Researcher: What surface does this 75-residue minibinder cover on its target, an HTH domain-containing protein from an unclassified Aquirufa?

Target: MYTTQPSTPVLSVSDLALGIKCKSKRARVDTLLQFLMQHKGSFVSKRRMSALLSVTDRSLYRYLGELKTLVPIESKSGMYGLANVA

Starting binder: MSRREEAEEFAEYMVRELRRYIGGFERYARRWRRIFIRNFDALLRYYEELKRRGLSDEDIAMMVALEAYRLAMAQ

Computed backbone of the complex, before any changes:
């Protein structure tokens, strides 16, 4: 169980740096993929992804849908991650 | 070995690496193989740079895949 719990910000310093580099609509899917790769082995919340990209949930679902055509994404209780090796 | 054969070997290697680190990757393997072949020159150079930096095999696989995605989207 991870210990980065409620007292931690939604986005880490490295997450913020990644989000700042996201300058266009096209870059959002790119940024989201990099984020999921950086957090491989963990599930991340919609809130973190929406904060990262500065987008609504509706837009986030569209970007996740695009990513699902390229990589296997697991979902669990509103959380998302790259599929773990079985 | 011809350039085409080198590209195919590199792509198969990268797909094998991604299978090791991403569960259920097989159904995406054909598409990614094509991307790796199509962008072989740039991706091999990037791969070699990352190896020289001493990054782990997993980190290299993830970073090369991300670069491959970026190149594919630029086309």
């Amino acid at each position: 169980m991870y210990t980065t719990q409620p007292s931690t910000p939604v986005l880490s310093v490295s997450d913020l740096a990644l989000g700042i580099k996201c300058k266009s609509k096209r870059a959002r899917v790119d940024t989201l993929l990099q984020f999921l790769m950086q957090h491989k082995g963990s599930f991340v919340s919609k809130r973190r992804m929406s904060a990262l990209l500065s987008v609504t949930d509706r837009s986030l679902y569209r970007y996740l849908g695009e990513l699902k055509t390229l990589v296997p994404i697991e979902s669990k209780s509103g959380m998302y991650g790259l599929a773990n090796v079985a | 070995m011809s350039r085409r054969e080198e590209a195919e070997e590199f792509a198969e290697y990268m797909v094998r690496e991604l299978r090791r680190y991403i569960g259920g990757f097989e159904r995406y393997a054909r598409r990614w193989r094509r991307i790796f072949i199509r962008n072989f020159d740039a991706l091999l150079r990037y791969y070699e740079e990352l190896k020289r930096r001493g990054l782990s095999d997993e980190d290299i696989a993830m970073m090369v895949a991300l670069e491959a995605y970026r190149l594919a989207m630029a086309q």

Modeller: It covers two helical stretches, around the target's Leu33 and Leu70, and loops carrying Lys40, Pro72 and Ala83. All structures and outcomes here are computed, not measured.

Researcher: Does R70A+M73L improve predicted affinity?

Modeller: No, it drops. On binder helix 3, Arg70 forms a salt bridge with target Asp30 and a hydrogen bond to target Gln34, while Met73's backbone bonds to target Arg26. Alanine cannot make arginine's bonds, a plausible cost, but the variant has no reliable placement and either mutation could be responsible.

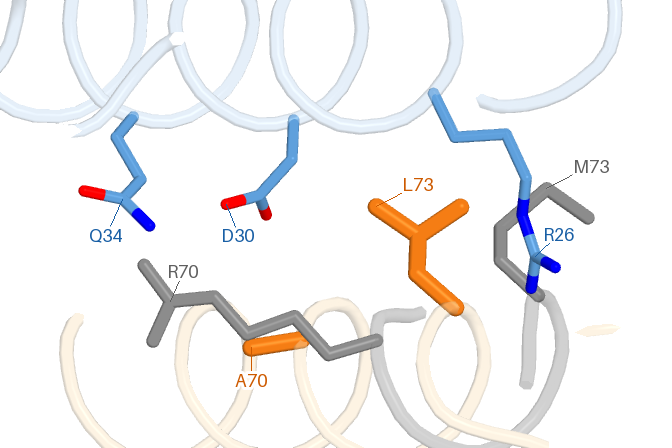
R70A+M73L near target Arg26, Asp30 and Gln34, with old side chains gray, new ones orange and target residues blue. The close-ups each come from a single predicted structure, whose polar contacts are dashed; the discussion ignores those that don't recur across predictions.

Researcher: Is Y28W a predicted improvement in binding?

Modeller: No, a regression. Tyr28, on binder helix 2, hydrogen-bonds to the backbone of target Lys68 and Val71 and rests against target Thr69 through Pro72. Tryptophan is bulkier and lacks the hydroxyl, which may explain why its binding position is uncertain.

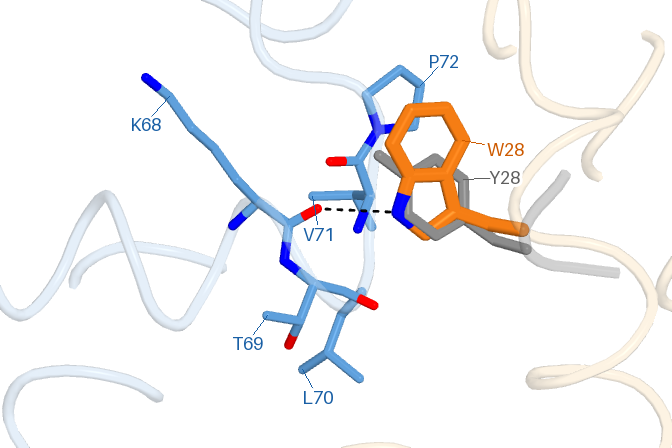
Y28W beside target Lys68 through Pro72.

Researcher: With Y21P+I22L+G24S+Y28F, would the modelled complex be more or less stable?

Modeller: Less stable, with no dependable arrangement. The binder's Tyr21 backbone bonds to target Lys40, its loop residue Ile22 leans on target Pro72, and its Gly24 grazes that proline. Proline could distort the end of helix 1 and phenylalanine removes Tyr28's hydroxyl, but these effects cannot be separated.

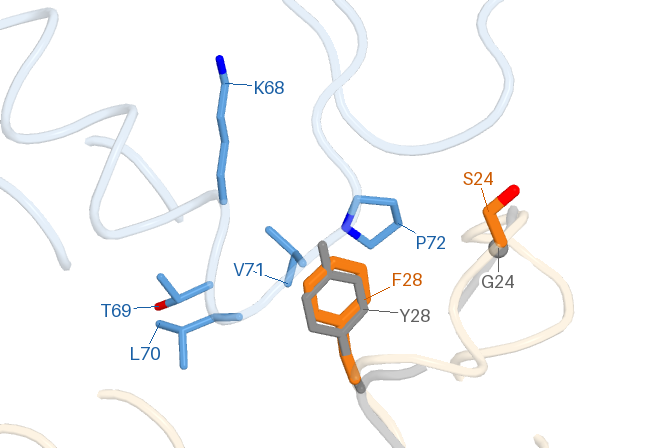
Y28F and G24S with target Lys68 through Pro72.

Researcher: How does R31E+Y69F compare with the best design so far, still the starting one?

Modeller: Its predicted affinity falls short, and its placement is unresolved. Binder Arg31, on helix 2, bonds to the backbone of target Thr69, where glutamate would be a poor partner for a carbonyl. Binder Tyr69, on helix 3, lies against target Asp30, Leu33 and Leu70, and losing its hydroxyl may also matter.

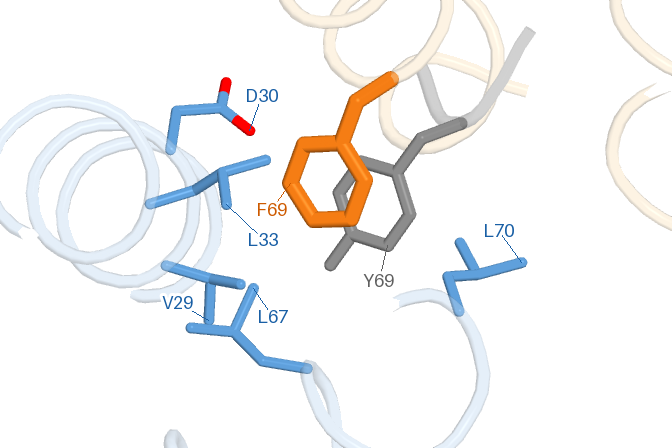
Y69F with target Val29, Asp30, Leu33, Leu67 and Leu70.

Researcher: Does R31K+D59R strengthen the binder's predicted hold?

Modeller: Yes, greatly, and both mutations carry forward. Binder Lys31 keeps arginine's bond to target Thr69 and its packing against target Leu70. Binder position 59, on helix 3, makes no lasting target contact with either side chain, so the contacts leave the gain unexplained.

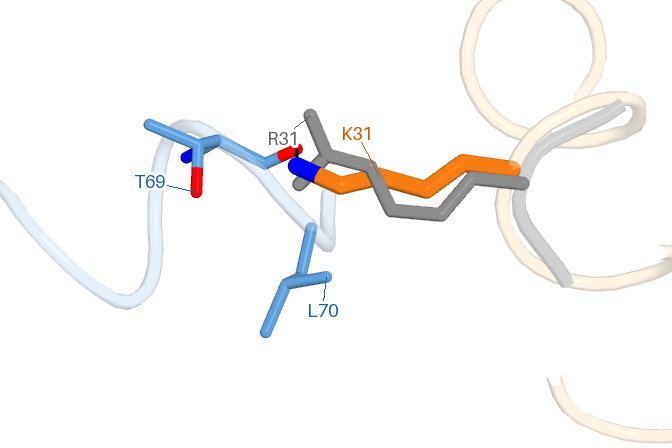
R31K beside target Thr69 and Leu70.

Researcher: Does Y28R+Y69R weaken or strengthen predicted binding?

Modeller: It weakens it sharply, leaving no trustworthy pose. Both binder tyrosines cover largely nonpolar surface, including target Leu70. Flexible, charged arginines are probably poor substitutes for those rings.

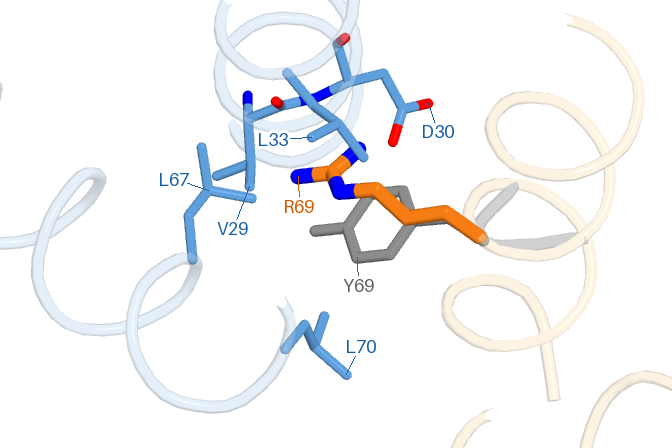
Y69R laid onto the earlier design's pose, with target Val29, Asp30, Leu33, Leu67 and Leu70.

Researcher: Does Y21W+Y28I raise the computed affinity?

Modeller: No, it falls steeply, and the docking is uncertain. Binder Tyr21 bonds through its backbone, which tryptophan could in principle preserve. Isoleucine has neither Tyr28's ring nor its hydroxyl, making it the likelier, though unproven, cause.

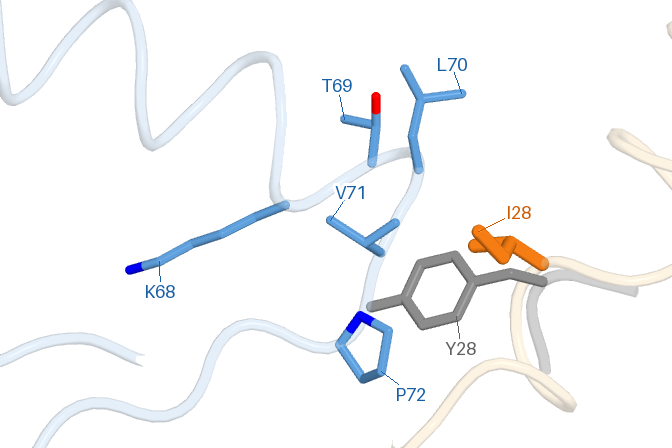
Y28I overlaid on the earlier design's pose, with target Lys68 through Pro72.

Researcher: Would R27I+W32L be an improvement?

Modeller: No, a large predicted regression, without a settled pose. On binder helix 2, Arg27 has no persistent target contact, while Trp32 touches target Leu70 and bonds to its backbone. Leucine lacks the indole NH for such a bond, although R27I may contribute too.

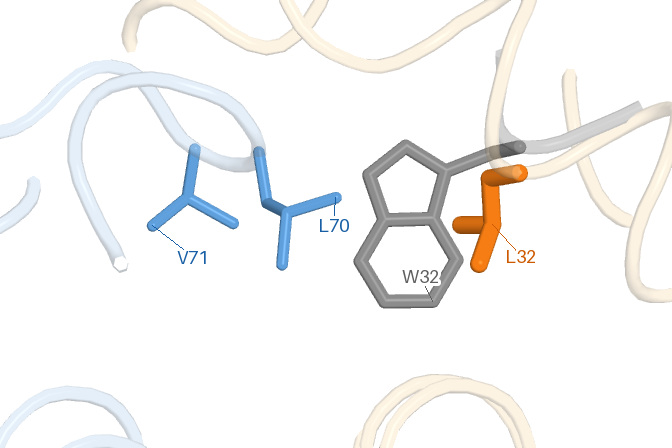
W32L placed on the earlier design's pose, with target Leu70 and Val71.

Researcher: Would K31R+M62I make the complex more or less stable?

Modeller: Much less stable in the prediction, which cannot place the binder reliably. Arginine at binder position 31 made the same contacts as lysine in the starting design. Binder Met62, on helix 3, lies against target Met37 and Lys40, and branched isoleucine may fit there poorly. Neither mutation is isolated.

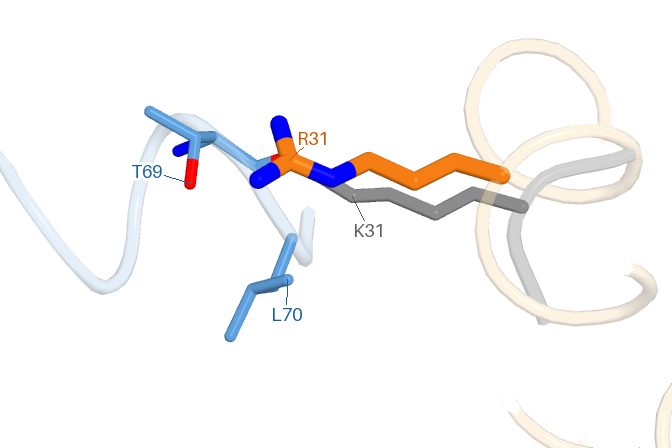
K31R beside target Thr69 and Leu70.

Researcher: How does G23A compare with the best design so far?

Modeller: It outperforms it in predicted affinity and is kept. This binder loop residue retains its backbone hydrogen bond with target Ala83, and the new methyl group nestles against target Ala83 and Val85. That extra nonpolar contact may help in this design.

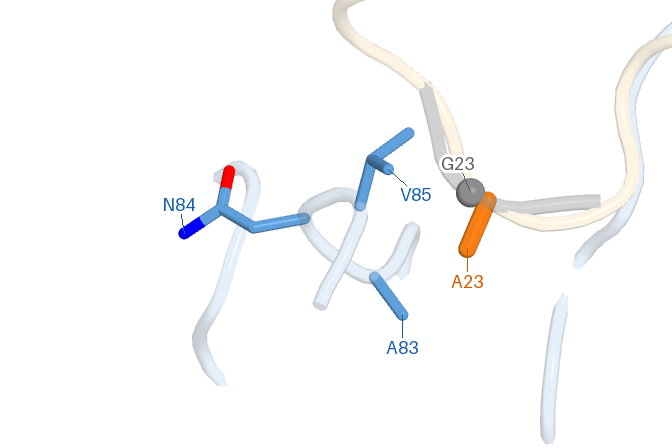
G23A with target Ala83, Asn84 and Val85.

Researcher: Does R19N+E58D+L66M+Y69W tighten the modelled hold?

Modeller: No, it becomes far weaker, with no clear binding position. Binder Arg19, on helix 1, only brushes target Val85, but binder Glu58 forms a salt bridge with target Lys40, and binder Leu66 sits against target Leu33 and Gln34. Shorter aspartate could strain that bridge, while methionine and tryptophan reshape helix 3's packing face.

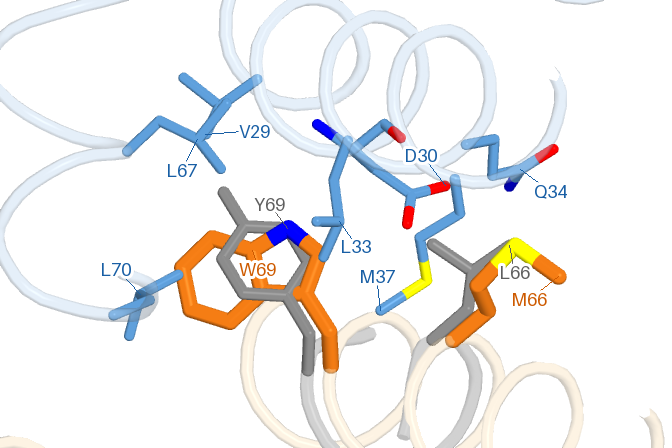
Y69W and L66M with target residues including Asp30, Leu33, Gln34 and Leu70.

Researcher: Is Y46F+M73A expected to weaken or strengthen binding?

Modeller: To weaken it greatly. Binder position 46, on helix 2, has no stable target contact before or after. Binder Ala73 still rests on target Arg26 but lacks Met73's backbone bond to it. Elsewhere, binder Tyr28 loses its bond to target Val71, suggesting a subtle shift across the interface.

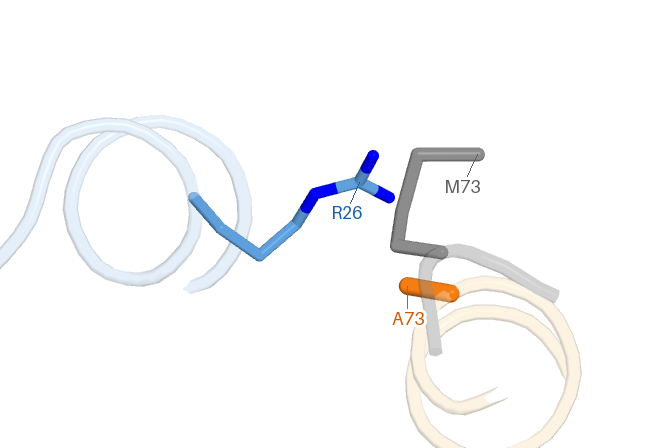
M73A beside target Arg26.

Researcher: Does E48R+M73A improve predicted affinity?

Modeller: No, it drops a long way. Binder position 48, also on helix 2, makes no sustained target contact either way. Binder Ala73 now only skims target Arg26, and binder Tyr28 again loses its bond to target Val71. M73A is common to both rounds but has not appeared alone.

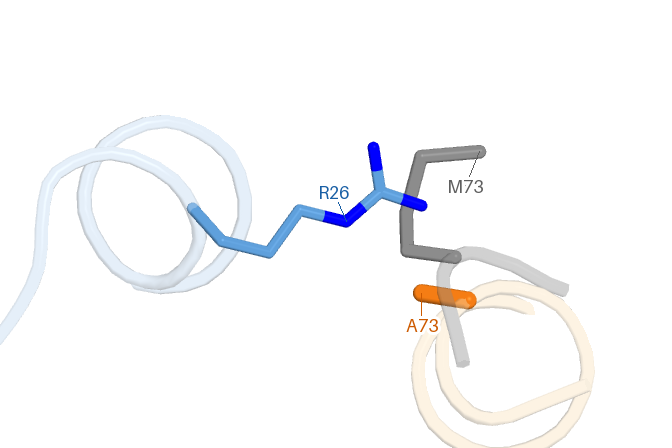
M73A with target Arg26.

Researcher: Is R20W+E58P+L66N+R70I an improvement?

Modeller: No, a major predicted regression, with the pose in doubt. Binder Arg20, on helix 1, scarcely reaches target Val85. The other mutations remove the side chains that pair with target Lys40 and Asp30 and put polar asparagine where leucine met target Leu33. Proline may also disturb binder helix 3.

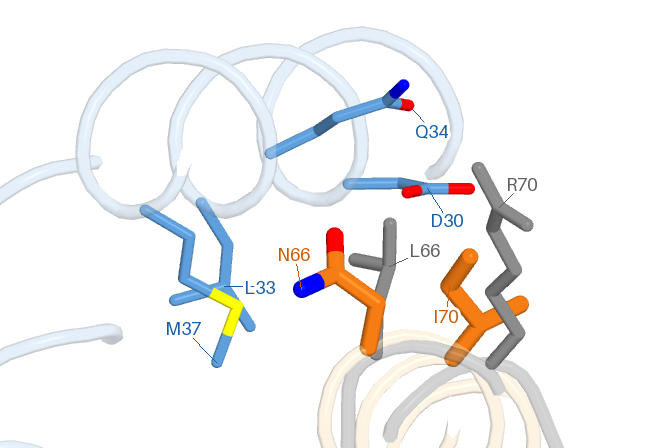
L66N and R70I laid onto the earlier design's pose, with target Asp30, Leu33, Gln34 and Met37.

Researcher: Would R20H+A23M leave the modelled complex more or less stable?

Modeller: Far less stable, with no convincing placement. Binder Ala23 sits close against target Ala83 and Val85, so methionine may crowd the backbone bond there. A contribution from the more peripheral R20H cannot be excluded.

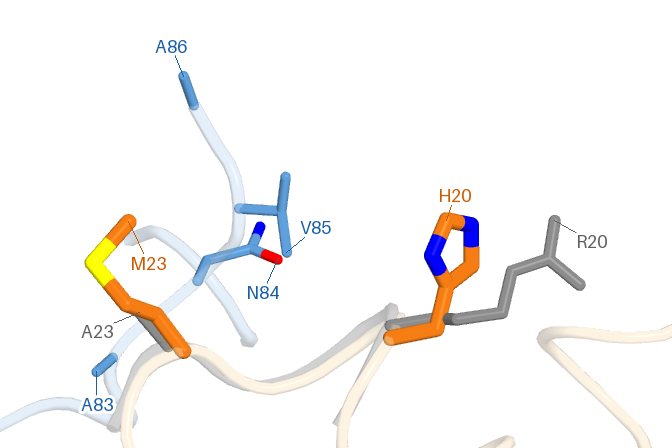
A23M and R20H with target Ala83 through Ala86.

Researcher: How does E6R+L18I+R19S+M73A compare with the best design so far?

Modeller: It comes out ahead in predicted affinity, and all four mutations carry forward. On binder helix 1, positions 6 and 18 still make no regular target contact, and Ser19 grazes target Val85 as arginine did. Binder Ala73 rests on target Arg26 without the backbone bond, and binder Arg70 loses its salt bridge to target Asp30. These contacts do not explain the gain, but M73A is evidently tolerated in some combinations.

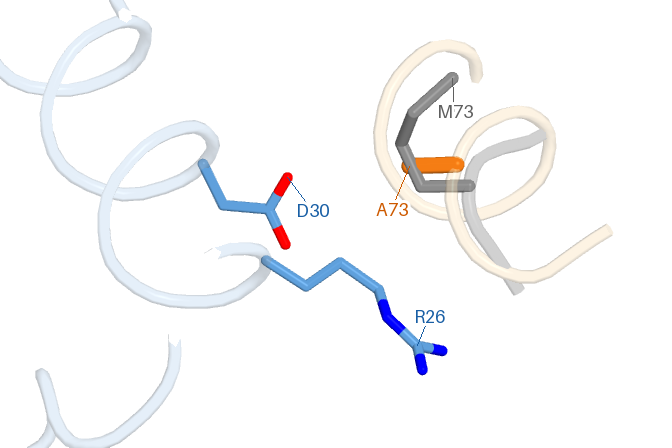
M73A with target Arg26 and Asp30.

Researcher: Does A23G strengthen the predicted hold?

Modeller: No, it stays roughly where it was, so alanine remains. Binder Gly23 keeps the backbone bond with target Ala83 but gives up the packing against it and Val85, while binder Tyr69 loses contact with target Asp30. The methyl group's benefit seems to depend on the surrounding sequence.

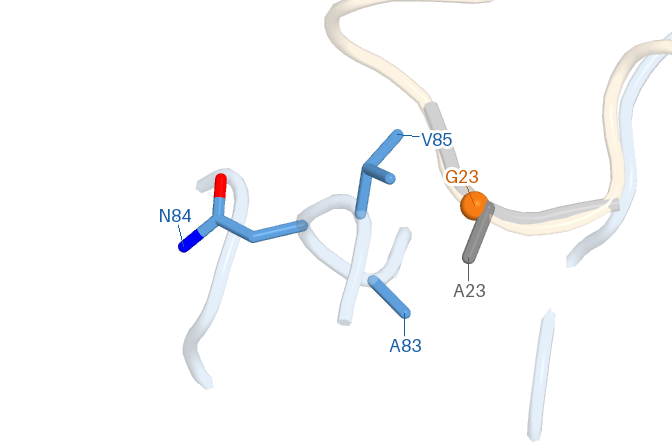
A23G with target Ala83, Asn84 and Val85.

Researcher: Does Y28K+L66V+Y69W+A73L weaken or strengthen computed binding?

Modeller: It weakens it severely, and no reliable complex emerges. Lysine removes binder Tyr28's ring, valine shortens the reach toward target Leu33, and leucine adds bulk by target Arg26. Tryptophan may overfill binder Tyr69's site among target Val29, Asp30, Leu33, Leu67 and Leu70. Any could contribute.

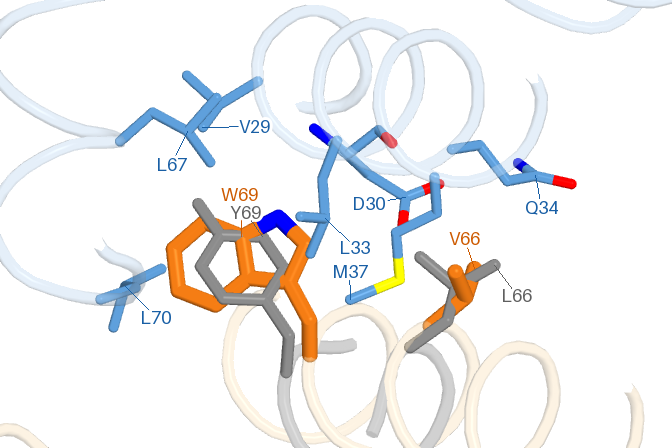
Y69W and L66V with target residues including Val29, Leu33, Gln34 and Leu70.

Researcher: Does I22N+A23V+F25L+L66Y improve predicted affinity?

Modeller: No, it drops heavily, and the binder's position is uncertain. Asparagine replaces a nonpolar contact with target Pro72, while valine and tyrosine may crowd target Ala83 and Leu33, respectively. Binder Phe25, on helix 2, only lightly touches target Leu70 through Pro72. No single cause is established.

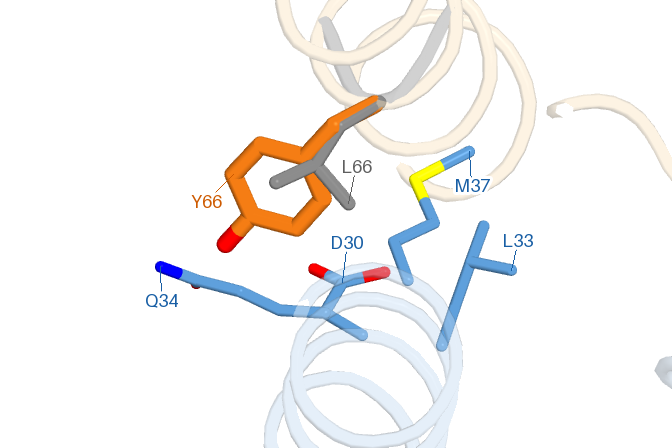
L66Y overlaid on the earlier design's pose, with target Asp30, Leu33, Gln34 and Met37.

Researcher: Which design is best overall?

Modeller: The one carrying E6R+L18I+R19S+G23A+R31K+D59R+M73A. It is predicted to bind far better than the start, with a confidently modelled interface.

Final binder: MSRRERAEEFAEYMVREISRYIAGFERYARKWRRIFIRNFDALLRYYEELKRRGLSDERIAMMVALEAYRLAAAQ

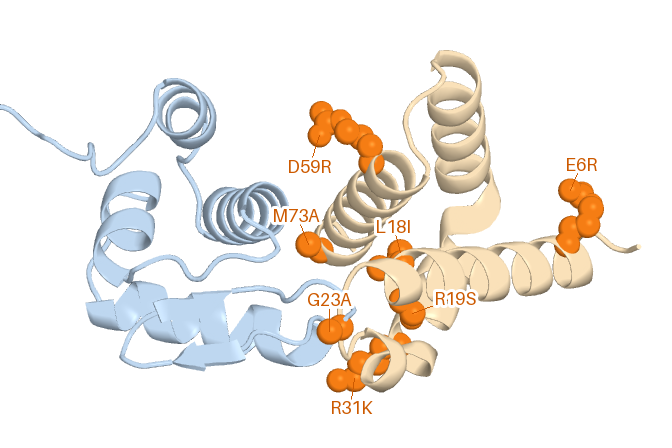
The whole final complex, with the target pale blue, the binder pale orange and side chains that differ from the start as orange spheres.

Researcher: What does this target want from a binder?

Modeller: The predictions favor side chains that cover the target's Lys68 to Pro72 stretch while bonding to its backbone: the binder's Tyr28, Lys31 and Trp32. Even tryptophan at position 28 fares worse. In the binder loop, they favor nonpolar Ile22 against target Pro72 and a small residue at 23, alanine or glycine, bonding to target Ala83.

On binder helix 3, they favor Leu66 and Tyr69 around target Leu33, Glu58 and Met62 at target Lys40, and Arg70 reaching target Gln34, though its salt bridge appears dispensable. Alanine at binder position 73 suits only some combinations.

They argue against replacing the interface aromatics, adding bulk at binder position 23, or putting proline or polar substitutes on the packing face. Most of those warnings come from combined mutations, so they are less certain for any one position.